The target is bacterial phosphoribosylglycinamide formyltransferase.

Target sequence: MEMYNVFMNVREEVKIMLGSKCMTITELAKKMTELSGKNYSQSLISHKLASESLRYTEMKMICKILGYRIYIDFDEIRLGR

Starting minibinder: SQEKRNLKRDARKFYRELKRYVGFGENLERYNRLSPALQARARDVYDRFQRILATSISDLDLDEVVQAIDDFDDFMDEARQ

Backbone model:
Amino acid sequence: MEMYNVFMNVREEVKIMLGSKCMTITELAKKMTELSGKNYSQSLISHKLASESLRYTEMKMICKILGYRIYIDFDEIRLGR
Amino acid sequence: SQEKRNLKRDARKFYRELKRYVGFGENLERYNRLSPALQARARDVYDRFQRILATSISDLDLDEVVQAIDDFDDFMDEARQ
Repeated sequence: MEMYNVFMNVREEVKIMLGSKCMTITELAKKMTELSGKNYSQSLISHKLASESLRYTEMKMICKILGYRIYIDFDEIRLGR
Repeated sequence: SQEKRNLKRDARKFYRELKRYVGFGENLERYNRLSPALQARARDVYDRFQRILATSISDLDLDEVVQAIDDFDDFMDEARQ
């Protein structure tokens, strides 16, 4: 898998994470609201996922809620991939 | 169309929160203490929410709604500092 496509399916990655933790988008939105103090709804999160407009700060919240970590690692220079 | 209805409802909640926080239509004390840049951002988001709420469900642009919500969140974060 190409390194530059790691976020190309954010919607699918979040779906997989929710499935593995048996959590719905409704429950996720509630926990995001509790964590941030901002009002998140199921429809807001669902639309952001579908339109690829999820903000990085929101992705960090999702990962924290679901028990995942985002790693930044050193990359090797790849030419012609 | 249920997604559009739900997001318009979200926009109405945020519109009311913005109006209450800055005092539009009541006491502008907090609004007047904001920097000119923050005042302009408050007016911009307020106008965008008013347009969204005046738009029929079938004509609603959900990307515009989500962007207005994000800009509202950014305004509130900075104004509360």

Every structure and change in binding described here is a computed prediction, not a measurement.

What does R9A/E26G do to the starting binder?

Result: The pair is predicted to be beneficial and becomes the running best. Neither position 9 in helix 1 nor position 26 in a loop touches the target consistently, before or after. The contacts don't explain the gain, and neither mutation can be credited alone.

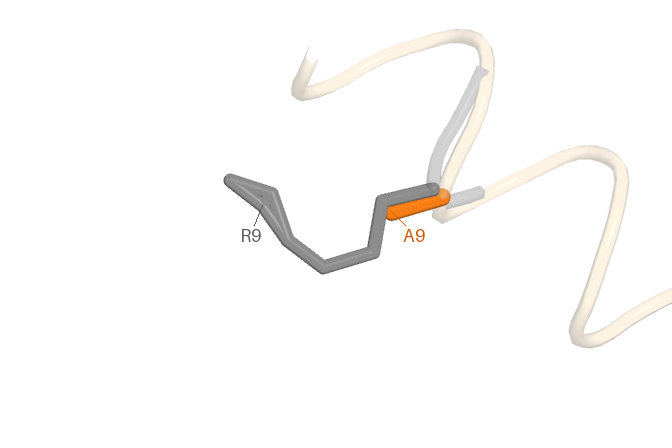
R9A, with the old side chain gray and the new one orange; target residues, blue in other close-ups, are too distant to appear. In every panel, a dashed line is a polar contact in that particular model; the text goes by what most predictions agree on, which may be fewer bonds.

What happens with D70A, in the binder's helix 4?

Result: It is far inferior by the score and is dropped. D70 forms salt bridges with the target's K48 and R55 and rests against R55, while alanine keeps only a backbone hydrogen bond to R55. Those charge pairs probably outweigh any repulsion from the target's nearby E58.

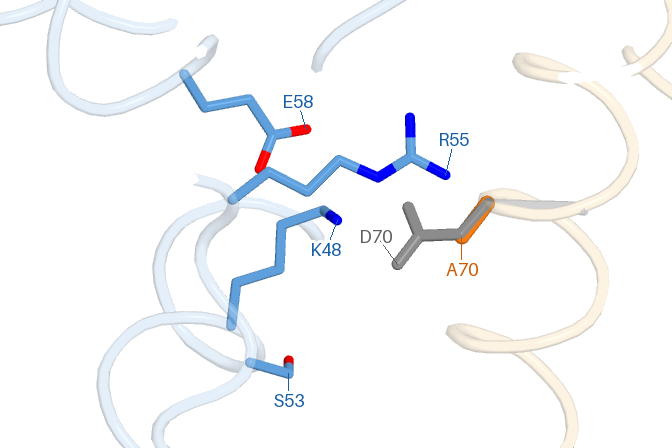
D70A beside target residues K48, S53, R55 and E58.

How does D73H fare, one turn along that helix?

Result: The mutation is predicted to be neutral, so the running best keeps D73. Both side chains lie against the target's K38. Histidine finds no new partner in this model, and the binder's D70 loses its backbone hydrogen bond to target R55.

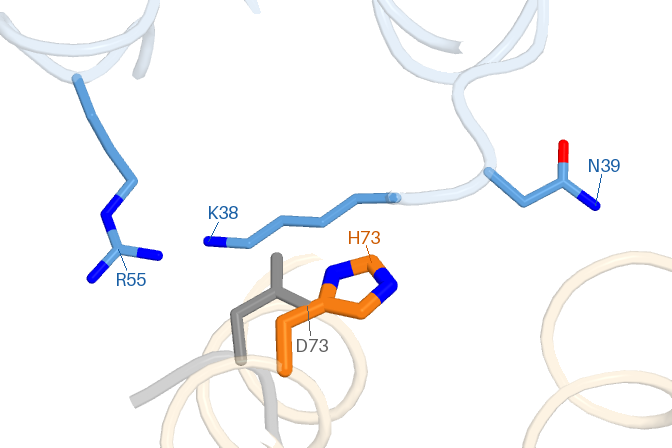
D73H with the target's K38, N39 and R55.

What about L7Y, in helix 1?

Result: This step is predicted to be strongly deleterious and is discarded. L7 nestles against the target's S43, L44 and H47, but with tyrosine the binder cannot be placed reliably. The larger, more polar ring may not fit there.

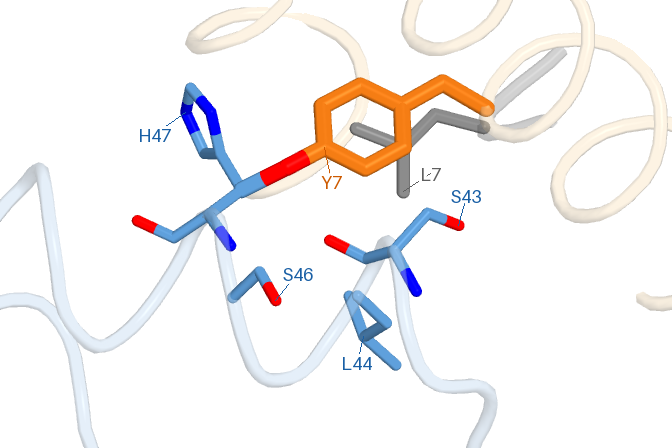
L7Y among target residues S43, L44, S46 and H47.

Does Y31F, in helix 2, make a difference?

Result: It is about level by the score, and Y31 stays. Neither ring has a lasting contact with the target, so the hydroxyl presumably matters little to the interface.

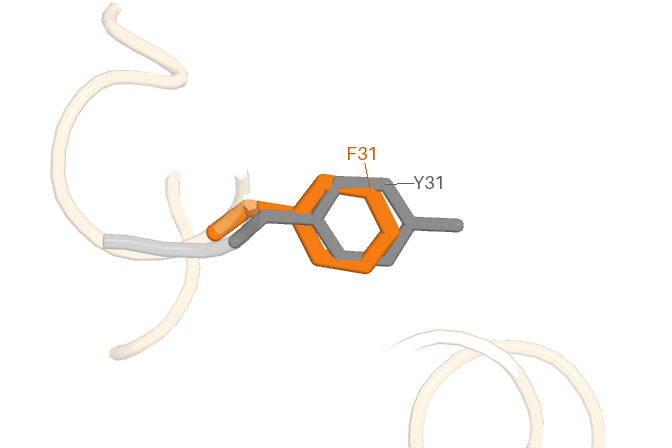
Y31F, with no target residue near enough to draw.

What comes of V66D/D73Y, both in helix 4?

Result: The design is far inferior by the score, and neither mutation is kept. Beforehand, V66 sits against target H47 and K48, and D73 against target K38; afterwards, the binder's placement is uncertain. Burying a charge in place of valine could be costly, but this step cannot separate the two mutations.

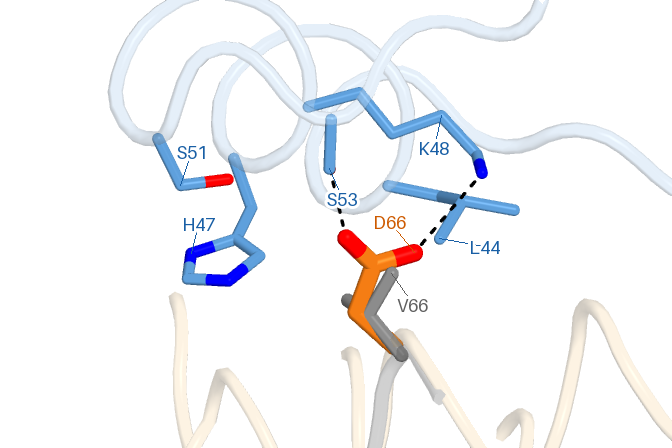
V66D near the target's L44, H47 and K48.

How does helix 1 take F14D?

Result: The mutation is predicted to be beneficial and joins the running best. F14 leans on the target's N39, whereas aspartate only grazes it. A small polar group may suit this polar spot better than an aromatic ring, though no new contact accounts for the gain.

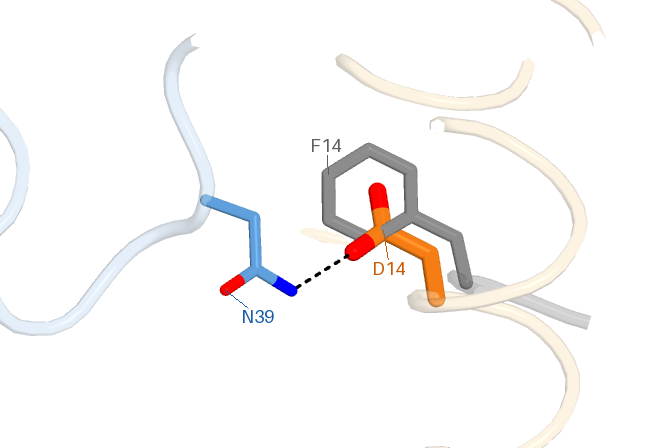
F14D next to target residue N39.

What if D10N/D74N turns acids in helices 1 and 4 into amides?

Result: The pair is predicted to be strongly deleterious, so both aspartates stay. Position 10 keeps its hydrogen bond to target S41 and adds one to the backbone of target N39. Position 74 trades its salt bridge with target R55 for a hydrogen bond, and the binder's D73 picks up a bridge to R55. Losing the charge at 74 is a plausible cause, but is not tested alone.

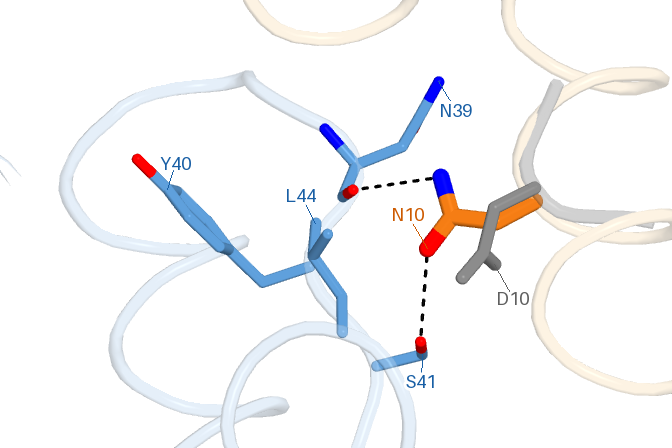
D10N with target residues N39, Y40, S41 and L44.

What is the effect of V66L, in helix 4?

Result: By the score it is far inferior, and valine remains. Both side chains touch the target's L44, H47 and K48, and the binder's D10 even gains a hydrogen bond to target N39. The contacts leave the loss unexplained, though the longer leucine may crowd a tight space.

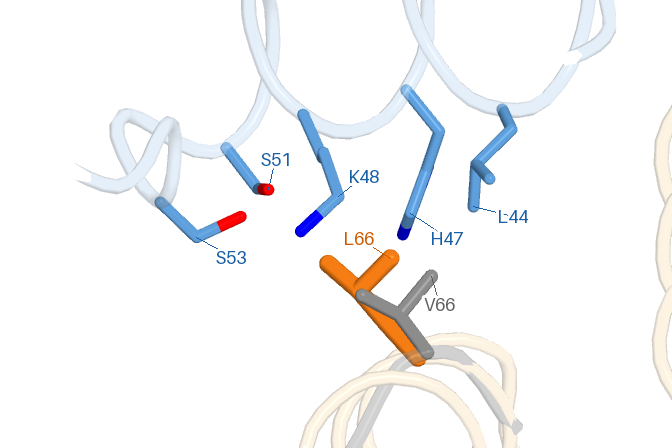
V66L beside the target's L44, H47 and K48.

And D63H, earlier in the same helix?

Result: It is predicted to be neutral and is not carried forward. The hydrogen bond from D63 to target H47 disappears, as do the contacts of binder V66 with target L44 and H47. That hydrogen bond appears dispensable.

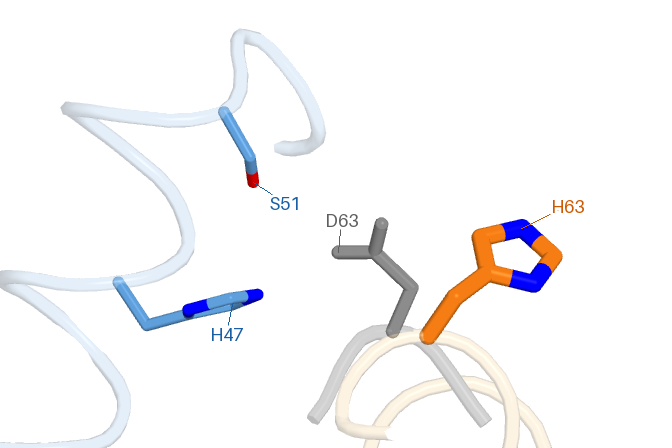
D63H near target residues H47 and S51.

What does I69S do in helix 4?

Result: The mutation is predicted to be deleterious and is set aside. I69 presses against the target's L44, which serine hardly reaches, and the binder's V66 loses touch with L44 too. A small polar side chain probably leaves this hydrophobic residue poorly covered.

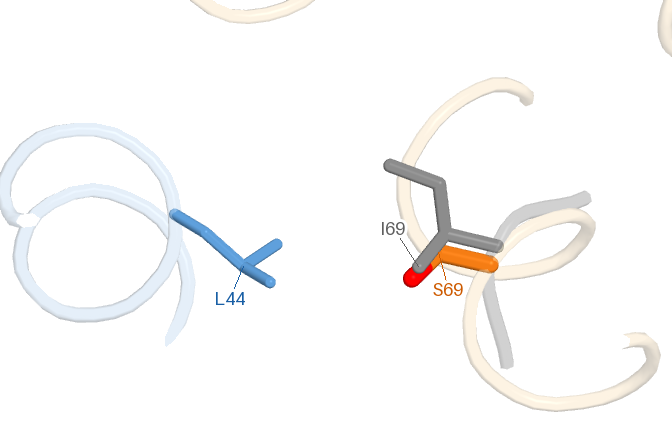
I69S with the target's L44.

How does D73H fare on the present running best?

Result: This time it is superior by the score and is adopted. Where D73 only rests on target K38, H73 also lies against target Y40 and hydrogen bonds to both Y40 and the backbone of N39. Elsewhere, the binder's D10 and R80 gain hydrogen bonds to target N39 and the G37 backbone respectively, binder D77 settles against K38, and binder D63 lets go of target H47.

Only F14D distinguishes this background from the earlier attempt. Removing the phenylalanine beside target N39 may let histidine engage that loop, a reminder that a mutation's value depends on its surroundings.

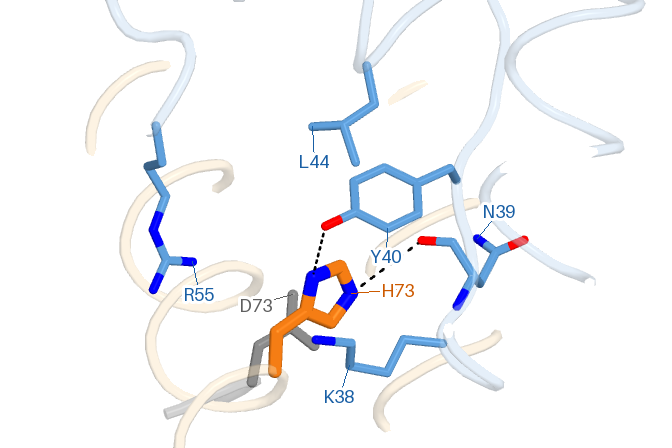
D73H among target residues K38, N39, Y40, L44 and R55.

What follows from E3Y/I69S, in helices 1 and 4?

Result: The combination is predicted to be strongly deleterious and is rejected. In the running best, E3 hydrogen bonds to target H47 and I69 touches target L44; the mutant has no dependable docked position. Since I69S alone costs less, E3Y may add to the damage, although the background has also changed.

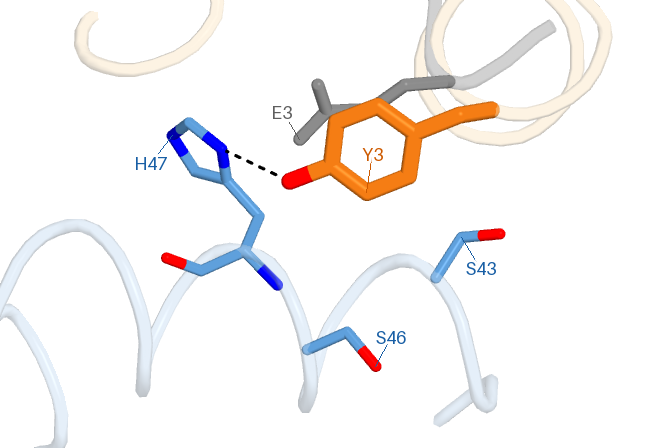
E3Y near the target's S43, S46 and H47.

Does S58A, in a binder loop, matter?

Result: The prediction is neutral, leaving the running best unchanged. Neither serine nor alanine makes a persistent contact with the target.

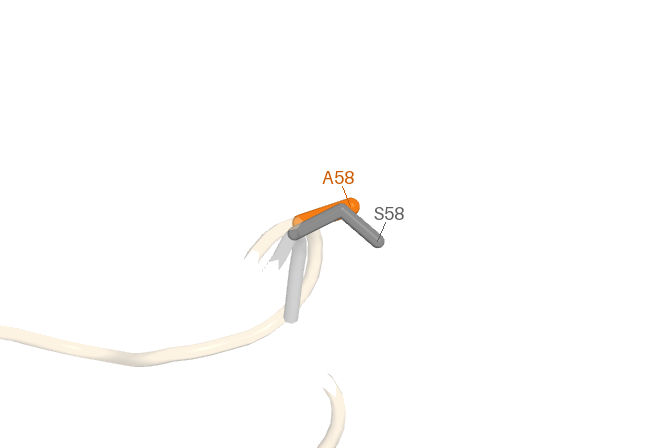
S58A, with no target residue within drawing range.

What happens when G26E/H73D restores two starting residues?

Result: The design is inferior by the score, so G26 and H73 stay. Loop position 26 has no stable target contact either way. Position 73 gives up target N39 and Y40, keeping only K38, and the contacts recently gained by binder D10, D77 and R80 vanish as D63 regains target H47. This points to H73D, though G26E may contribute.

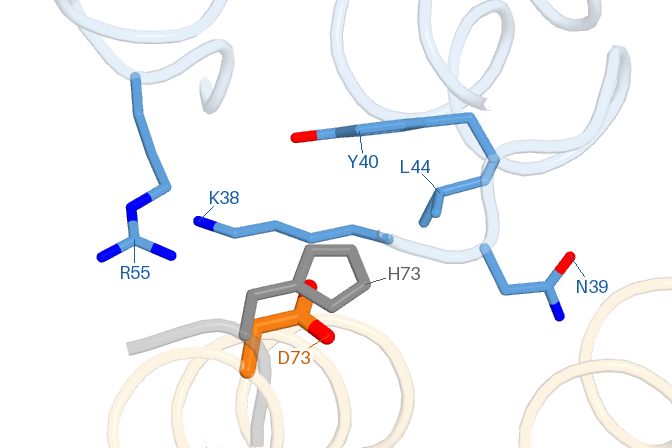
H73D with target residues K38, N39, Y40, L44 and R55.

How does H73Y compare, offering a different ring in helix 4?

Result: It is predicted to be deleterious, and histidine is retained. Tyrosine still touches target K38 and Y40, bonds to the N39 backbone and even reaches L44, but it lacks the hydrogen bond to Y40. Binder D10, D77 and R80 again lose their added contacts while D63 recovers its bond. Histidine's size and hydrogen bonding geometry seem to suit this loop better than extra bulk.

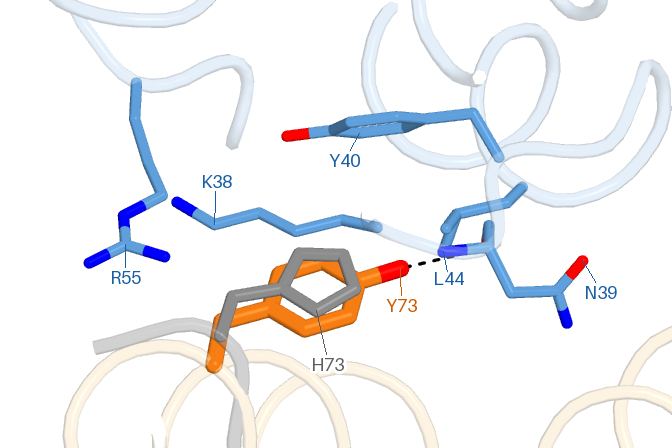
H73Y beside the target's K38, N39, Y40, L44 and R55.

The overall best design carries R9A/F14D/E26G/D73H. It is far superior to the start by the score, and its interface is modelled with confidence.

Final sequence: SQEKRNLKADARKDYRELKRYVGFGGNLERYNRLSPALQARARDVYDRFQRILATSISDLDLDEVVQAIDDFHDFMDEARQ

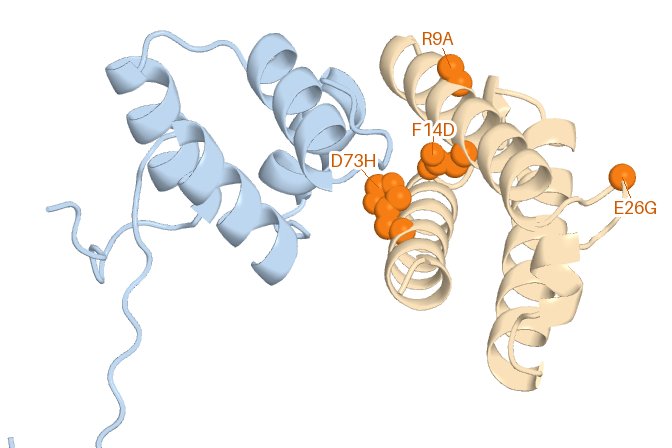
The whole final complex, with the target pale blue, the binder pale orange and the side chains that differ from the start as orange spheres.

For this target, the predictions favor a binder that covers the helical patch around the target's L44 and H47 with closely fitted aliphatic side chains: L7, V66 and I69, with the untested L62 alongside. They also favor acids facing the target's positive charges, above all binder D70 against K48 and R55, and probably D74 against R55. Binder D77 pairs with target K38, while binder E3, N6 and D10 supply hydrogen bonds to the target's H47, S43, and N39 and S41, though none of these four is tested alone.

At the target's K38 to Y40 loop, the preferred arrangement is histidine at binder position 73 together with aspartate rather than phenylalanine at 14. On the binder, the predictions argue against tyrosine at 7 or 73, leucine or possibly a charge at 66, a small polar residue at 69, and removing the acid at 70.